Mutating a nanobody against a lipocalin from Equus

The target was a lipocalin/cytosolic fatty-acid binding domain-containing protein from Equus, with this sequence: MKILLLTLVLGVVCADQEPQSETDYSLTPGEWYTTSIASDDTEKIQENGPLRGYSRRIECISNCSTVAITFYQKINGECRKYIVVGTSTKDDIYKVDFLGENYFQFIFKSSDSLVIYGENVDDEGKVTLVTELLAKEHSVSEQDYQKFKELTEEKGIPAENIEDIINTDDCPN

The starting nanobody, numbered sequentially along its chain rather than by an antibody scheme, was: QVQLVESGGGLVQAGGSLRLSCAASGFLSSAYVLAWYRQAPGKEREWVAAILIHFDITKYADSVKGRFTISRDNAKNTVYLQMNSLKPEDTAVYYCYVKALGEYWGQGTQVTVSA

Predicted complex (target, then binder):
């Protein structure tokens, strides 16, 4: 387990949401809760899975060129809080170190939800594909859920690999 | 059916260069990950380099960073590994790997680097 020593908590750098273009899926900072997650390696996202993350907050730093992500990992019923810091590349792709290297991109945004596509590269070079559906209100509309399912399949992850995890989120705020 | 065929291996002196090719029949444009692995005698297969296709990111094992370059040519359905500044410890069988709806491996090509 590396990453445990990330103790830096930065204040919100982007105090307001930046204006968005018609096709801009850029990050919207704030409180976000993971409702569903999918992966091509379902063992990684099932209960006690290492990539089963329960999001709490996403913060922007330096005009969102750097982000701080607060989430819980739940192992044997125990919630462990992590704050990880990621930097954007020139193509709106963020890199974060957590159980290897993670590259992710926001691929859909609505007023109430956010979809993230990511790839985890472990120490042995194995790549795991992940999609996440985040919500502001602990649930999403049927329309946004169907969009998440569609996007998940577009990334080559079978829809039957979706885990609806919000009902297992008993971690602190 | 998906088939991966490596070529370009051989014997080279330390400090030399080789270019490996991997011809992929049938689906390279639908892949998510392209990679090269290698296996030295008596050792486990280890990752060397990868392309994360969606992000267009290349990654390298520390032991080859700065010396090897992975690339692809979609028109030819081919993945390449350019190996420069070769060292005797680079001696191994090199395997092409493609991740798509499944995982696919080539048969391997021998690279031998003499002192």
């Amino acid at each position: 387990m590396k990453i445990l020593l990330l103790t830096l908590v930065l204040g919100v750098v982007c105090a307001d949401q930046e204006p968005q273009s018609e096709t801009d899926y850029s990050l919207t900072p704030g409180e976000w809760y993971t409702t569903s997650i999918a992966s091509d390696d379902t063992e990684k996202i099932q209960e006690n899975g290492p990539l089963r993350g329960y999001s709490r907050r996403i913060e922007c730093i330096s005009n969102c060129s750097t982000v701080a992500i607060t989430f819980y990992q739940k192992i044997n019923g125990e919630c462990r809080k992590y704050i990880v810091v990621g930097t954007s590349t020139k193509d709106d792709i963020y890199k974060v170190d957590f159980l290897g290297e993670n590259y992710f991109q926001f691929i859909f945004k609505s007023s109430d939800s956010l979809v993230i596509y990511g790839e985890n590269v472990d120490d042995e070079g194995k790549v795991t594909l992940v999609t996440e559906l985040l919500a502001k209100e602990h649930s999403v509309s049927e329309q946004d859920y169907q969009k998440f399912k569609e996007l998940t399949e577009e990334k080559g992850i079978p829809a039957e690999n979706i885990e609806d995890i919000i009902n297992t989120d008993d971690c602190p705020n | 059916q998906v088939q991966l065929v490596e070529s370009g291996g051989g014997l080279v002196q330390a400090g030399g260069s080789l270019r490996l090719s991997c011809a992929a029949s049938g689906f390279l444009s639908s892949a998510y990950v392209l990679a090269w692995y290698r296996q030295a005698p008596g050792k486990e297969r280890e990752w060397v380099a990868a392309i994360l296709i969606h992000f267009d990111i290349t990654k390298y094992a520390d032991s080859v960073k700065g010396r090897f370059t992975i690339s692809r040519d979609n028109a030819k359905n081919t993945v390449y590994l350019q190996m420069n500044s070769l060292k005797p410890e680079d001696t191994a069988v090199y395997y092409c790997y493609v991740k798509a709806l499944g995982e696919y491996w080539g048969q391997g090509t021998q690279v031998t680097v003499s002192a």

All structures and binding outcomes here came from a model, and none was measured.

The first round combined L52R and K99P. In the nanobody's CDR2, L52 rested against the target's Y103 and V121, while K99 in CDR3 formed a salt bridge with target D40 and a hydrogen bond to the backbone of target V127. The pair was predicted to be very harmful, and the model could not place the nanobody with confidence. Arginine probably suited the hydrophobic patch poorly, and proline could replace neither of lysine's bonds. The starting design remained the current lead.

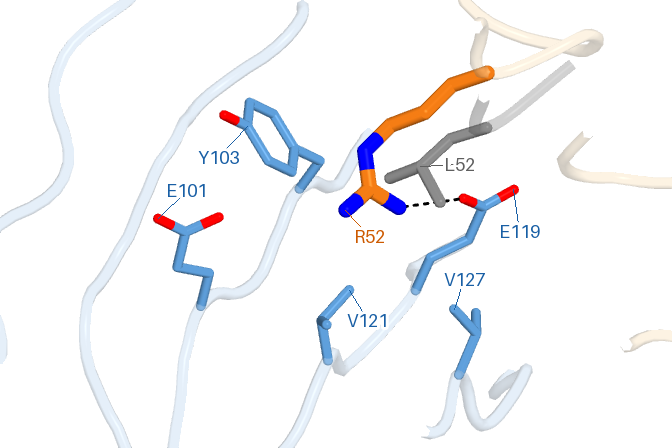
L52R beside target Y103, V121 and V127, with the old side chain gray, the new one orange and target residues blue. The close-ups each come from a single predicted structure, whose polar contacts are dashed; the text counts only contacts that most of the models share.

Round two paired L52F with K59G, removing a CDR2 lysine that touched target V121 and made a salt bridge with target E101. This was a far poorer predicted binder, with no reliable docking. Glycine gave up the charge pairing and phenylalanine added bulk, so either could have been responsible.

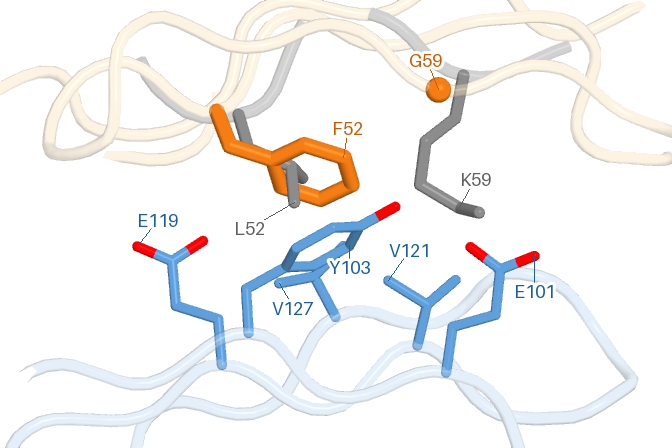
L52F and K59G near target E101, Y103 and V121.

Next came Y32W and K59R. The CDR1 tyrosine lay against target L129, K155 and G156, and K59 paired with target E101. The combination was predicted to be harmless but no improvement, and was not kept. Tryptophan retained the tyrosine's neighbors and added a hydrogen bond to the K155 backbone, while arginine preserved the salt bridge. Both plausibly did much the same job as before.

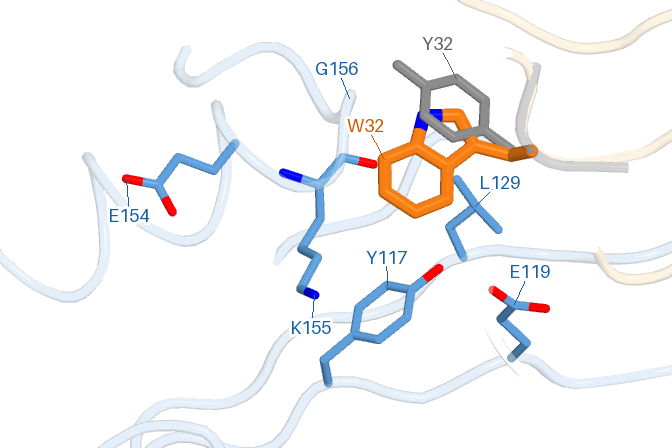
Y32W with target L129, K155 and G156.

Round four tried L52N and K59V, again replacing the leucine beside target Y103 and the lysine paired with target E101. The modelled interface deteriorated sharply, leaving no trustworthy arrangement. The likely trouble was a polar amide on a hydrophobic patch, a lost positive charge, or both.

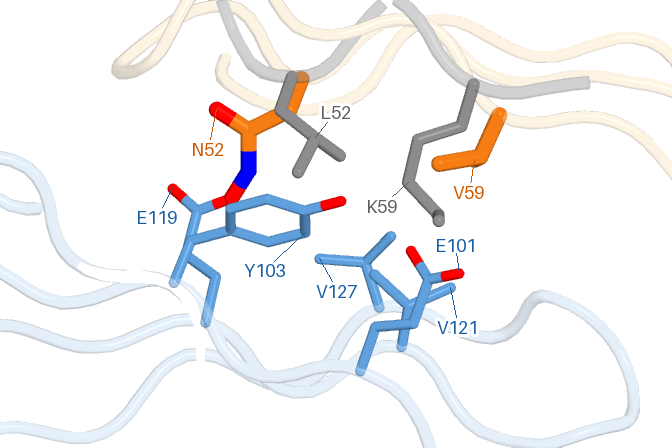
L52N and K59V beside target E101, Y103 and V121.

In round five, Y32H alone changed the ring lying against target L129, K155 and G156. It was predicted to improve binding and became the current lead. Histidine kept L129 and K155, let go of G156, and hydrogen-bonded to the K155 backbone. Tryptophan had made that bond without an overall gain, so the smaller ring may have mattered more.

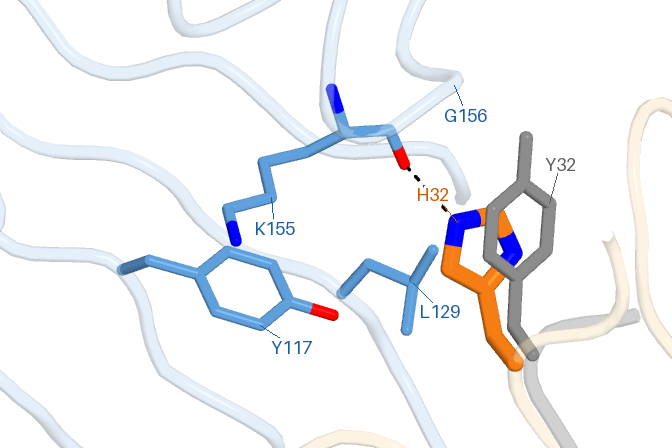
Y32H next to target L129, K155 and G156.

Round six combined H32A, removing that ring and its hydrogen bond, with A100M at a CDR3 position that had no stable contact with the target. The pair came out ahead in the prediction, and both mutations were carried forward. A32 touched only target L129, and M100 just grazed target G156. Elsewhere, the nanobody's L52 shifted from target V121 to V127, its H54 traded a hydrogen bond to Q105 for contact with K155, and its K99 packed against D40. The interface may have settled better around a small residue at 32, though neither mutation could be credited separately.

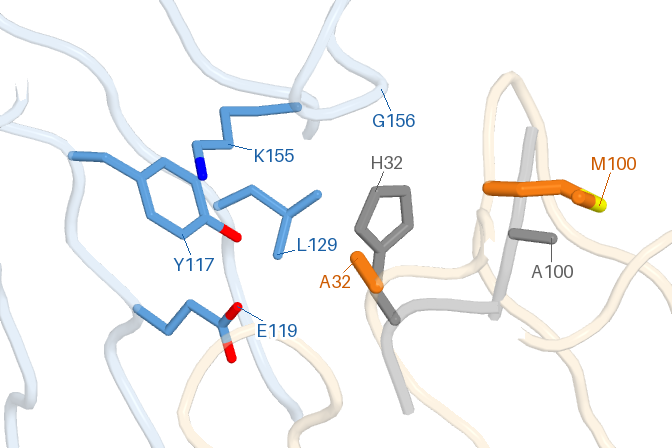
H32A and A100M with target L129, K155 and G156.

Round seven tested L52K by itself, at a leucine now resting on target Y103 and V127. It was predicted to impair binding severely, and no convincing complex emerged. This time position 52 alone was responsible, probably because a charged group was costly to bury against aromatic and aliphatic side chains.

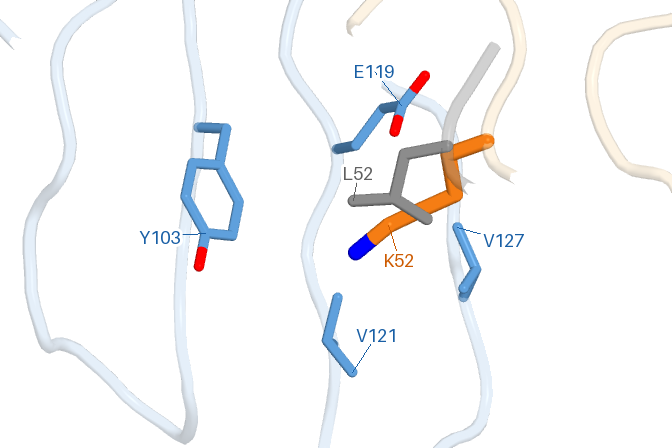
L52K facing target Y103, V121 and V127.

In round eight, L52N was joined by H54L. Within CDR2, the leucine touched target Y103 and V127, and the histidine touched target Y117 and K155. The design fell far behind in the prediction, without a dependable placement. A polar residue at 52 was again a suspect, though losing the histidine ring may have contributed.

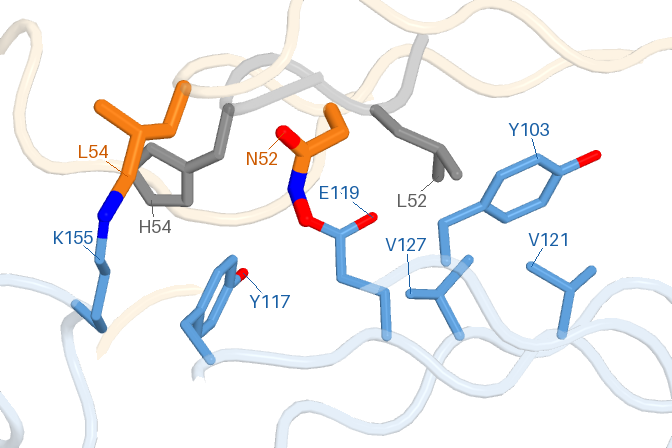
H54L and L52N among target Y103, Y117, V127 and K155.

Round nine brought L52F together with M100R, changing the leucine on target Y103 and V127 and the methionine that skimmed target G156. The result was a much poorer predicted binder. F52 touched V121 and V127 but lost Y103, R100 found no lasting partner, and the nanobody's L101 lost target P158. Hydrophobicity alone may not have sufficed at 52, although the arginine could also have unsettled CDR3.

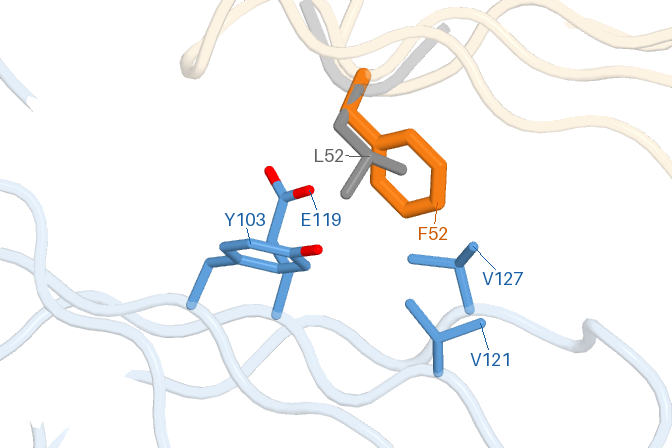
L52F against target Y103, V121 and V127.

Round ten introduced A32P and F55Y. The alanine touched target L129, while F55 in CDR2 lay across target I93, Y103, F104, Y117 and E119. The mutations were predicted to be harmful and were dropped. Yet proline kept L129, and tyrosine kept the phenylalanine's neighbors while adding hydrogen bonds to the backbone of target Q105 and Y117. The contacts did not explain the loss; proline may have strained CDR1, or burying the hydroxyl may have cost more than its bonds repaid.

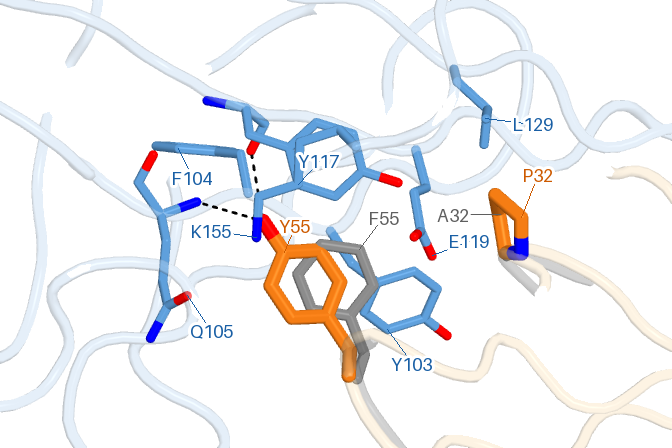
F55Y and A32P with target Y103, Q105, Y117 and L129.

Round eleven made F55V and K99Q. Besides the broadly packed phenylalanine, this replaced a lysine that paired with target D40, touched L129 and bonded to the V127 backbone. The modelled interface deteriorated greatly. Valine no longer reached target F104 or Y117. Glutamine hydrogen-bonded to D40 and the V127 backbone but lacked the charge. Reduced packing and the lost salt bridge probably outweighed a new one between nanobody E103 and target K126.

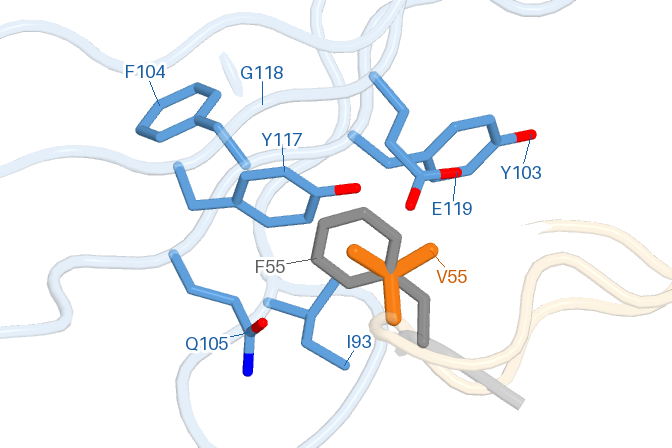
F55V near target I93, Y103, F104 and Y117.

Then came L52V and H54N, shortening the leucine on target Y103 and V127 and replacing the histidine on target Y117 and K155. Together they were predicted to impair binding heavily, and the model found no credible fit. The smaller side chains may have left CDR2 unable to fill its space against the target.

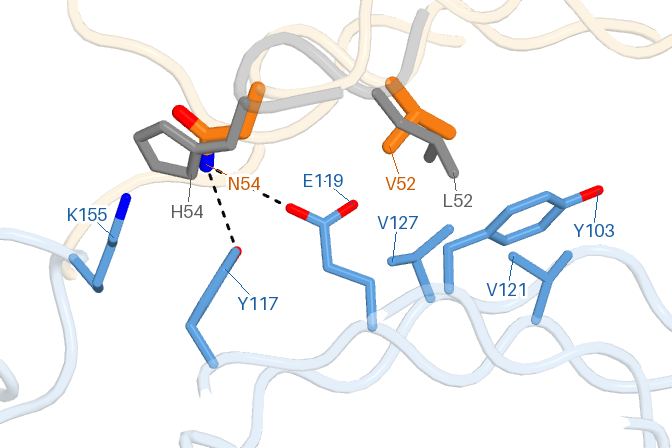
H54N and L52V with target Y103, Y117, V127 and K155.

Round thirteen isolated K59Q, at the lysine that paired with target E101 and touched V121. The variant came out behind in the prediction. Glutamine hydrogen-bonded to target E101 and Y103, and the backbone of nanobody D56 bonded to target K90. These neutral bonds apparently could not replace the salt bridge, which fitted the earlier tolerance of arginine.

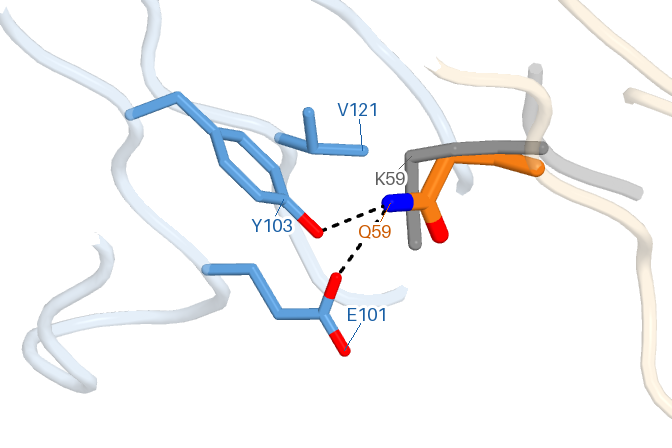
K59Q beside target E101, Y103 and V121.

Round fourteen combined S30N, at a CDR1 position with no persistent target contact, and L101F, at a CDR3 leucine touching target G156 and P158. The pair was predicted to be helpful and became the current lead. N30 still had no steady partner, whereas F101 kept both neighbors and reached target E153. The backbones of nanobody F55 and D56 also bonded to target K90, while framework W47 lost target E124. The ring's wider coverage was the likelier cause, though it was never tested alone.

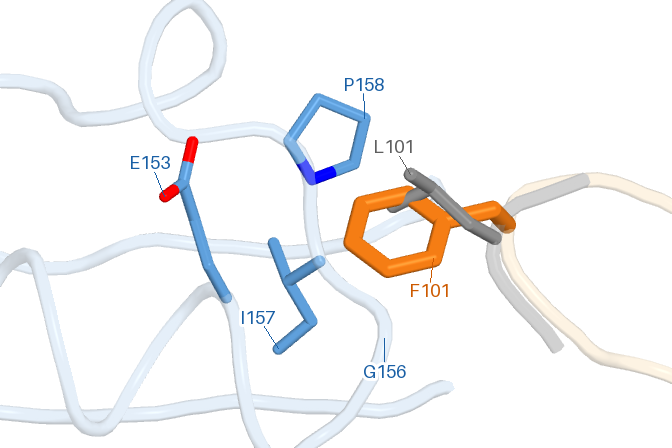
L101F against target E153, G156 and P158.

In round fifteen, H54I replaced the histidine touching target Y117 and K155. It gave a poorer predicted binder. Isoleucine kept Y117 but lost K155. Although W47 regained target E124, the nanobody's L52 lost V127 and the backbone bonds to K90 disappeared. Histidine therefore seemed to help position the whole of CDR2.

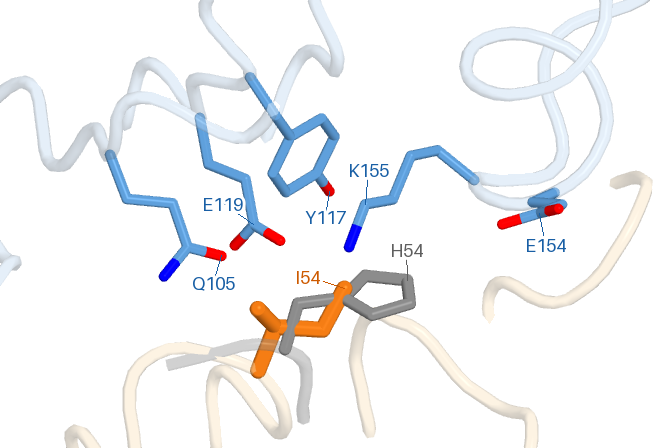
H54I near target Y117 and K155.

Round sixteen tried K99Y and F101I. The lysine engaged target D40, L129 and the V127 backbone, and the phenylalanine covered target E153, G156 and P158. The pair was predicted to be strongly harmful. Tyrosine still touched D40 and L129, but had no salt bridge and bonded to the G156 backbone instead of V127. Isoleucine retained only G156, and CDR2 again lost its backbone bonds to K90. Lost charge and reduced coverage were both plausible causes.

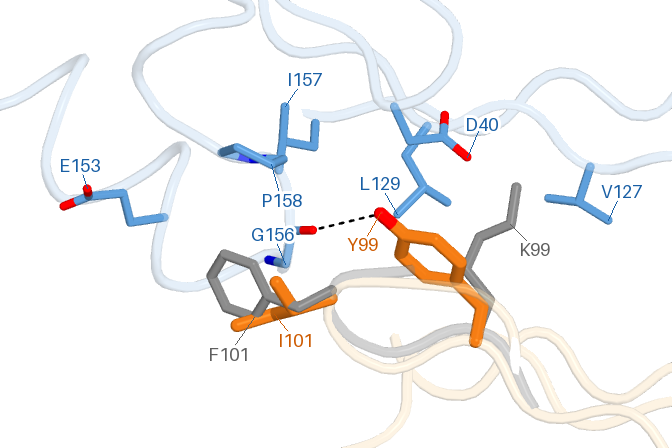
K99Y and F101I with target D40, V127, E153, G156 and P158.

The best design overall came from round fourteen and carried S30N, Y32A, A100M and L101F. It was a far better predicted binder than the start, with a confidently modelled interface. Its sequence was: QVQLVESGGGLVQAGGSLRLSCAASGFLSNAAVLAWYRQAPGKEREWVAAILIHFDITKYADSVKGRFTISRDNAKNTVYLQMNSLKPEDTAVYYCYVKMFGEYWGQGTQVTVSA

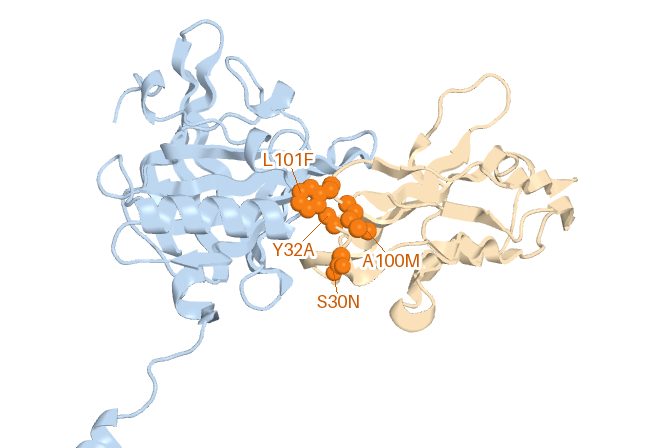
The final complex, with the target pale blue, the nanobody pale orange and side chains that differ from the start as orange spheres.

For this target, the predictions favored a well-fitted CDR2 against the strands: leucine at 52 on target Y103 and V127, histidine at 54 against Y117 and K155, and phenylalanine at 55 across the patch around I93, Y103, F104 and Y117. They favored positive side chains at the nanobody's 59 and 99, facing target E101 and D40. The gains came with a small residue at 32 beside target L129 and an aromatic ring at 101 over E153, G156 and P158, while the roles of N30 and M100 remained uncertain.

The predictions argued against charge at 52, and every design that replaced that leucine fared much worse. They also disfavored neutralizing either lysine, putting an aliphatic residue at 54, or shrinking 55 or 101, although the evidence at 55, 99 and 101 came only from paired mutations. Extra hydrogen bonds did not reliably improve predicted binding, and preserving the packing and the salt bridges appeared to matter more.